# Side-chain replacements in a nanobody against a carboxypeptidase regulatory-like domain

A strand tyrosine, contacted by both CDR2 and CDR3 of the starting nanobody, marked the site on the target, a carboxypeptidase regulatory-like domain-containing protein from Bacteroidota. Binding was never measured; all structures and outcomes were computed.

Target sequence: MKFARFTSFLMIFASAILFSSCEKEGVGGKNTLNIFVNHHNQAIPHAVVYIKYGQKEFPGEESNNYDQNITCDSNGEAKIENLRKGHYYLYSRGYDESIEMAVTGGVPVEIRQKSGEKSVNLPVTEEH

Starting nanobody: QVQLVESGGGLVQAGGSLRLSCAASGRISILYFMGWFRQAPGKEREFVAAIFWDTDYAYYADSVKGRFTISRDNAKNTVYLQMNSLKPEDTAVYYCAASRGGGSLRKAEYYDYWGQGTQVTVSS

Predicted starting complex, target first:
Amino acid sequence: MKFARFTSFLMIFASAILFSSCEKEGVGGKNTLNIFVNHHNQAIPHAVVYIKYGQKEFPGEESNNYDQNITCDSNGEAKIENLRKGHYYLYSRGYDESIEMAVTGGVPVEIRQKSGEKSVNLPVTEEH
Amino acid sequence: QVQLVESGGGLVQAGGSLRLSCAASGRISILYFMGWFRQAPGKEREFVAAIFWDTDYAYYADSVKGRFTISRDNAKNTVYLQMNSLKPEDTAVYYCAASRGGGSLRKAEYYDYWGQGTQVTVSS
């Protein structure tokens, strides 16, 4: 019937597959993203930053499209720690008090190394 | 897609306190801000306070700063308005509102979902 009866050979292949999935994007690595949310280089205090693991394109506006979120400080800065290398999408929602308008923006990010820090500029703008 | 239900209104003497609640249900993953507006008889609906759905950061009208506190409990999908040091001029129907984003959090026209309102009456 099938060559699949060589179970020891299949077990080796299954182990390789499981090992590969343990290296996917997400928490469990040694990388930090240092994020600056701004509108024309002016900080957006207290903006929310959403992150999607393993994604290059905008996942959408809903919070449940994302794997975690963090809030920027009064300088428009946030830090997301312990990331594995790979691809991420960052989406931010904020409020620009100087114009009294909600602002949003998004950027793809690639972490190419196993450990380190990466600065991310995240420009936002009013919708229209 | 989102339903808002207020509670906690009533009659209170000047200097007293009330806590309003607003429970959200439905597709709450689309929400950006929740806030409170109020409308006294013969007056326009005015902004009171707003809070980000995903954070504790809040915005207040000048007339209520230091007296009112907006907060949230996302485990219960509920936003609160703690109203202290109440004055007769705080008498109004209080409306909970929620926004999907876009525009000013201080203007009612940018809020997509509204509760039915709860009466707050502050006697002197």

Numbering ran sequentially along each chain, without an antibody scheme. Besides that tyrosine, Y95, the target offered H46, V48 and Y50 to CDR2, E62–N64 and R93 to CDR1, and E100 and A102 to CDR3. Every replacement was made in the best nanobody so far, called the template.

## 1. G103→I

G103→I in CDR3 was predicted to destabilize the complex greatly. Isoleucine kept the backbone hydrogen bond with target A102 and added packing against M101, but binder S104 and R106 lost their respective bonds to target Y95 and E100. A branched side chain may have distorted the loop, and glycine was retained.

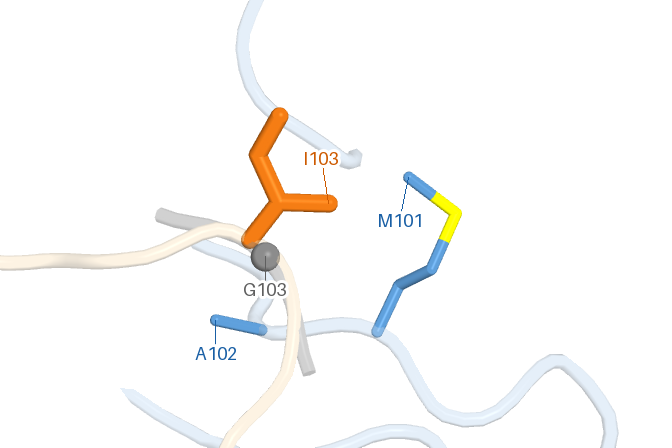
G103→I beside target M101 and A102, with the old side chain gray, the new one orange and target residues blue. In every panel, a dashed line is a polar contact in that particular model; the discussion ignores those that don't recur across predictions.

## 2. Y32→E + D54→S

Y32→E + D54→S gave a large predicted loss. In the template, Y32 of CDR1 lay against target R93 and A102 and hydrogen-bonded to the G94 backbone, while D54 of CDR2 bonded to target Y50. The variant could not be placed reliably, leaving the cause unresolved.

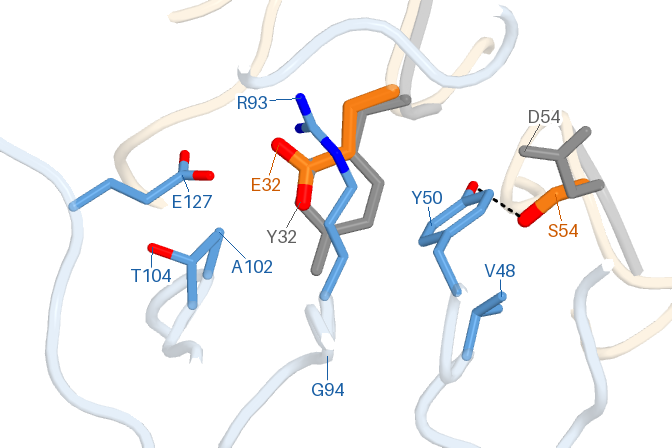
Y32→E + D54→S with target Y50, R93, G94 and A102.

## 3. Y57→S + S104→Y

The predicted effect of Y57→S + S104→Y was strongly negative. In CDR2, serine gave up the ring's contact with target H46. In CDR3, tyrosine engaged target E100 and M101 but lacked serine's hydrogen bond to Y95. Contacts shifted elsewhere too, with CDR2 losing packing against target V48, Y50 and G94. Either replacement could have been responsible.

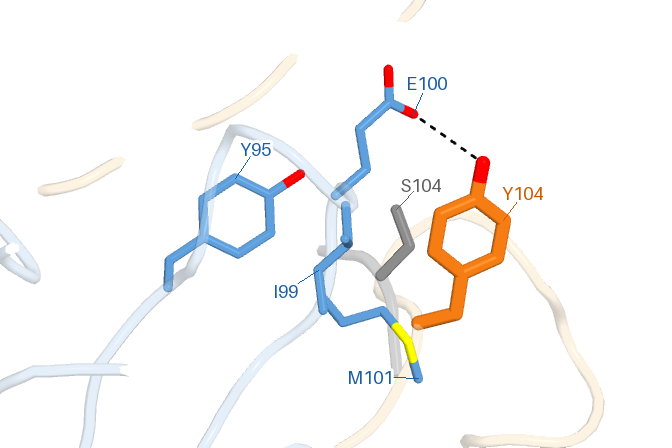
S104→Y among target Y95, E100 and M101.

## 4. S104→G

S104→G was predicted to impair binding. Serine had hydrogen-bonded to target Y95 and the E100 backbone, whereas glycine only grazed them, and binder R106 lost its salt bridge to target E100. The hydroxyl may have helped position CDR3 in this particular template.

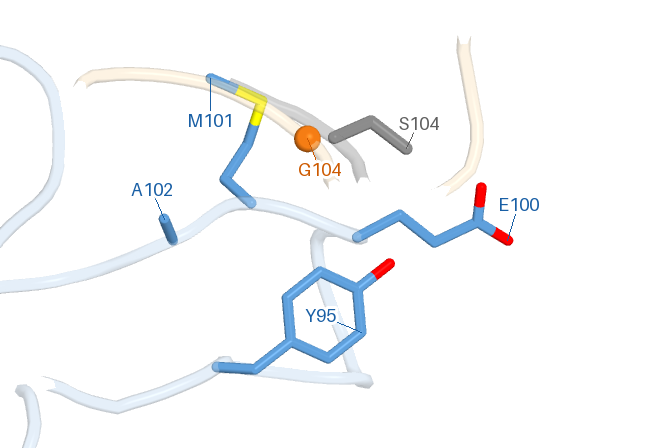
S104→G near target Y95 and E100–A102.

## 5. R106→S

A predicted loss followed R106→S in CDR3. Short, neutral serine could not reproduce arginine's salt bridge with target E100. A new hydrogen bond from binder Y57 to target E97 apparently did not compensate, suggesting that a positive charge suited this acidic loop.

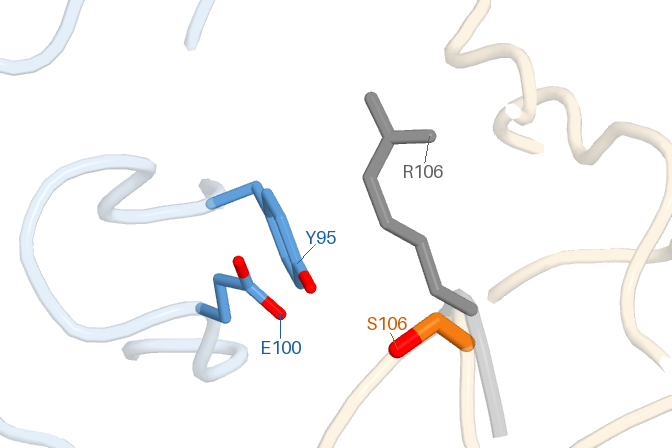
R106→S beside target Y95 and E100.

## 6. F52→Y

F52→Y in CDR2 was predicted to improve binding. Phenylalanine had rested against target G94 and Y95; tyrosine packed against V48 and G94 and hydrogen-bonded to the Y95 backbone. The added hydroxyl probably supplied a polar anchor while the ring continued to pack. This variant became the template.

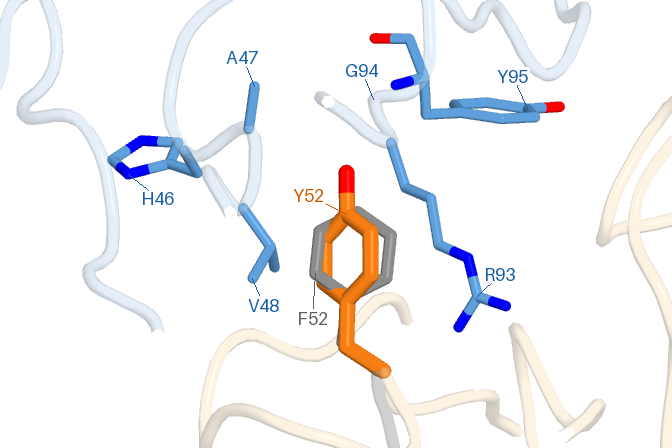
F52→Y with target V48, G94 and Y95.

## 7. L31→I + L105→I

L31→I + L105→I was predicted to impair binding severely. The backbone of L31 in CDR1 had bonded to target R93, and that of L105 in CDR3 to target Y95, against which it also packed. No dependable arrangement emerged for the variant, so contacts could not explain why such conservative replacements cost so much.

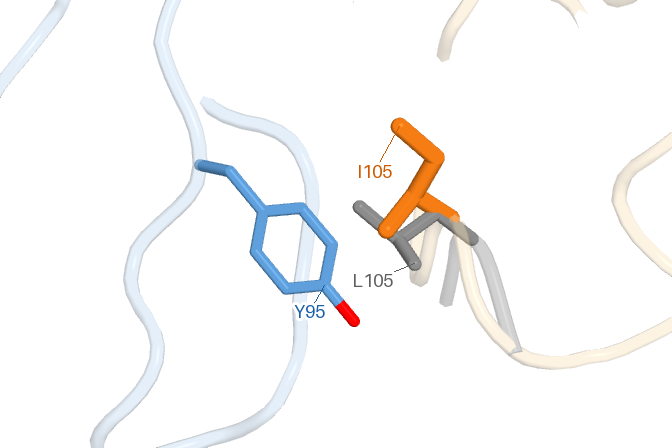
L105→I beside target Y95, with the variant laid onto the template's pose.

## 8. S29→G + F33→L

For S29→G + F33→L, both in CDR1, the predicted effect was strongly negative. Binder S29 had hydrogen-bonded to target E62, S63 and N64, and binder F33 had leaned on target Y95. The variant's placement was uncertain. Removing the hydroxyl, loosening the backbone or losing the aromatic ring could each have contributed.

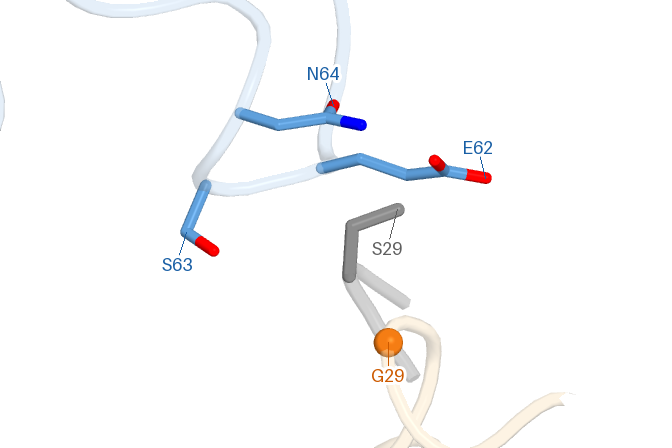
S29→G next to target E62, S63 and N64.

## 9. Y32→A

Y32→A produced a large predicted loss. Tyrosine had covered target R93, A102 and T104 and bonded to the G94 and V103 backbones. With alanine, no convincing complex was modelled, suggesting that this template depended on contacts beyond a methyl group's reach.

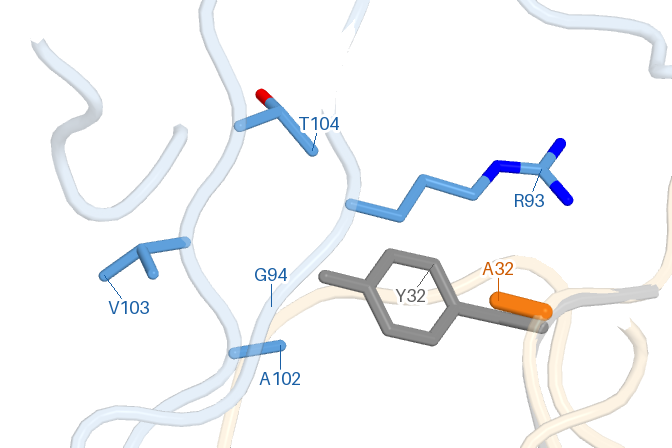
Y32→A overlaid on the template's pose, with target R93, G94 and A102–T104.

## 10. Y32→F + G103→E

Y32→F + G103→E was predicted to destabilize the complex greatly. Phenylalanine still packed against target R93 and A102 but lost tyrosine's hydrogen bonds. Glutamate kept the backbone bond with target A102, yet binder L105 and R106 lost their bonds to target Y95 and E100. The disturbance of CDR3 recalled trial 1, although the replacements were not separated.

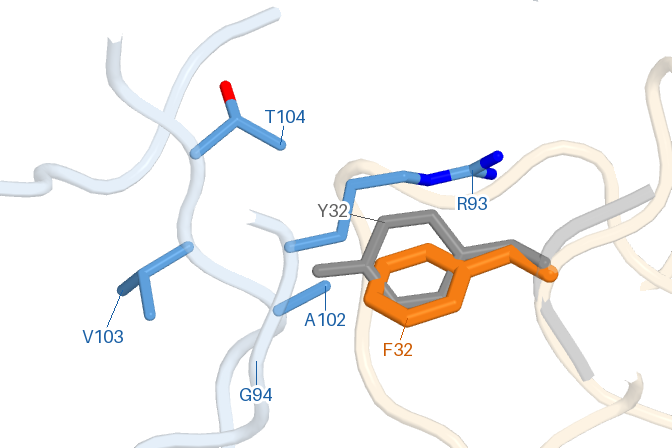
Y32→F among target R93, G94 and A102–T104.

## 11. Y32→M + T55→G

Y32→M + T55→G gave a predicted gain. Methionine retained only the packing against target R93, and glycine in CDR2 largely surrendered threonine's contacts with target V48 and T71. Binder Y52 gained packing against target H46, while binder D54 lost a salt bridge to target R93. These mostly diminished contacts did not explain the gain; glycine may have let CDR2 settle more comfortably. Both replacements entered the template.

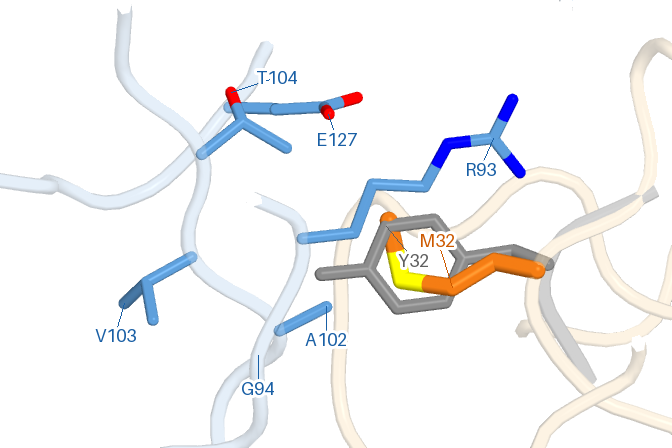
Y32→M with target R93, G94 and A102–T104.

## 12. L31→V + D54→S

The predicted effect of L31→V + D54→S was roughly neutral. Valine lost the backbone hydrogen bond to target R93, while serine reproduced aspartate's hydrogen bond and packing with target Y50. A negative charge at binder position 54 thus seemed unnecessary here. The template was kept.

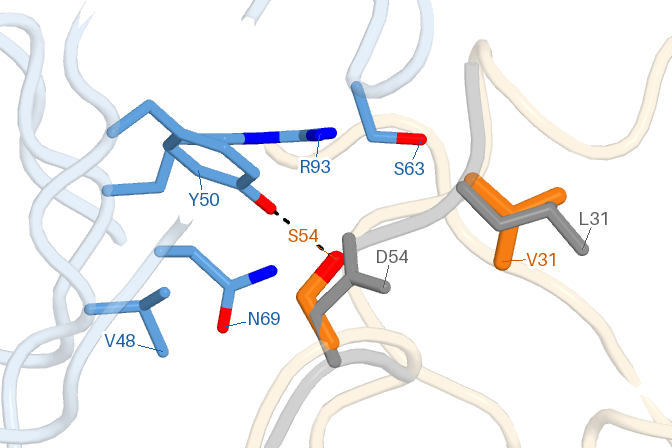
L31→V + D54→S near target V48, Y50 and R93.

## 13. S104→G

Repeated in the newer template, S104→G left predicted binding about the same. The hydrogen bond to target Y95 disappeared again, as did binder R106's salt bridge, and binder L105 also lost its backbone bond to Y95. These contacts did not account for the contrast with trial 4. Serine stayed.

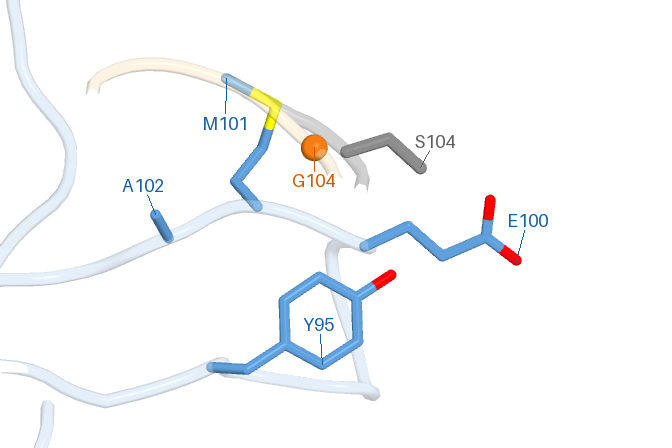
S104→G alongside target Y95 and E100–A102.

## 14. M32→A

M32→A brought neither a predicted gain nor a loss, and was not adopted. Alanine, like methionine, packed against target R93. This variant differed from that of trial 9 only by T55→G, so glycine at binder position 55 apparently made a large side chain at 32 dispensable.

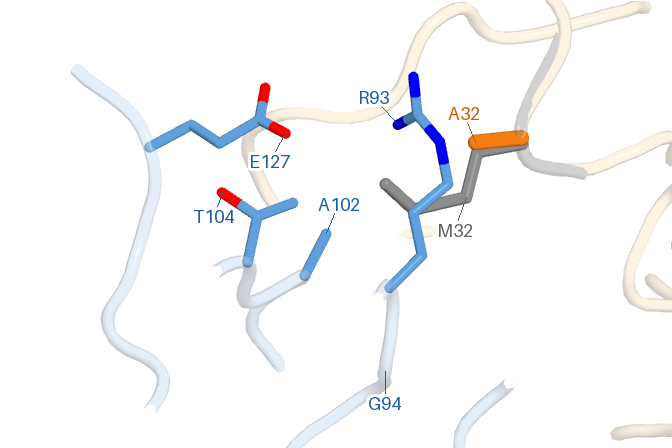
M32→A beside target R93, G94 and A102.

## 15. G101→P + L105→V

Predicted stability was essentially unchanged by G101→P + L105→V in CDR3. Where glycine had only brushed target A102, proline packed against R93, and valine preserved leucine's contacts with target Y95. New salt bridges to target R93 and E97 may have offset losses elsewhere, including binder S29's hydrogen bond to target N64. Neither replacement was carried forward.

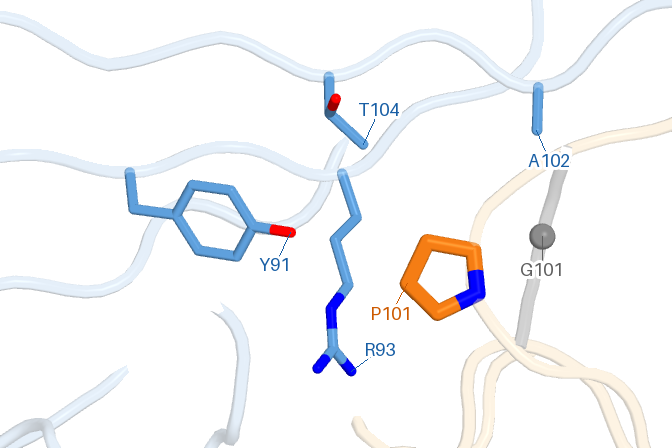
G101→P among target Y91, R93, A102 and T104.

## 16. G102→A + G103→P

G102→A + G103→P in CDR3 was predicted to impair binding severely. Binder G102 had scarcely met the target, whereas G103 had paired its backbone with target A102. The variant found no reliable orientation. Proline lacks an amide hydrogen and both replacements restrict the backbone, so either may have disrupted that pairing.

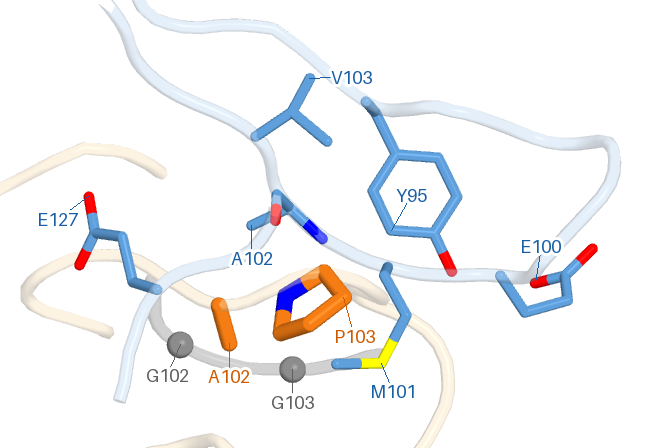
G102→A + G103→P superimposed on the template's pose, with target Y95 and E100–V103.

## The final design and the target's preferences

The best design came from trial 11 and carried Y32→M + F52→Y + T55→G. It showed a large predicted gain over the start, with a confidently modelled interface.

Final nanobody: QVQLVESGGGLVQAGGSLRLSCAASGRISILMFMGWFRQAPGKEREFVAAIYWDGDYAYYADSVKGRFTISRDNAKNTVYLQMNSLKPEDTAVYYCAASRGGGSLRKAEYYDYWGQGTQVTVSS

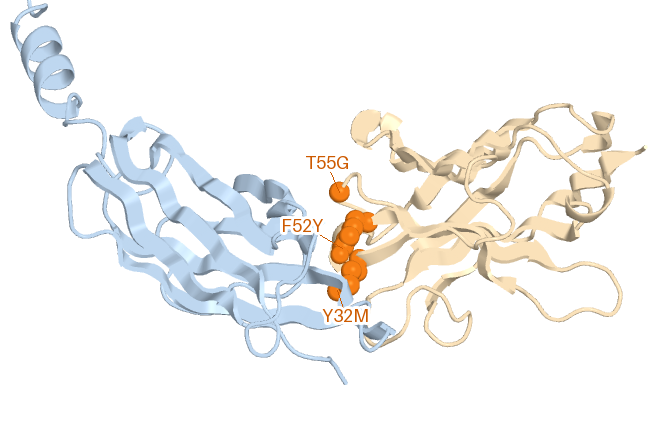
The whole final complex, with the target pale blue, the binder pale orange and side chains differing from the start as orange spheres.

The predictions favored a binder that surrounded target Y95 with F33, Y52, Y59 and L105. The clearest single preference was tyrosine over phenylalanine at 52, combining ring packing with a hydrogen bond to the target backbone. At the acidic edges, arginine at 106 was preferred to serine opposite target E100, while binder R27 and R100, never replaced, met target E62 and E61. Binder S29 and Y57 supplied hydrogen bonds and ring packing, respectively, although neither was tested alone.

Other preferences depended on context. With G55 present, methionine or alanine sufficed at binder position 32, serine was tolerated at 54, glycine at 104 and valine at 105. With T55, every variant lacking Y32 fared much worse. Finally, the predictions favored keeping glycine at 103 against the backbone of target A102 and avoiding bulky, acidic or rigid residues there, since every variant carrying one, alone or with another replacement, gave a large predicted loss.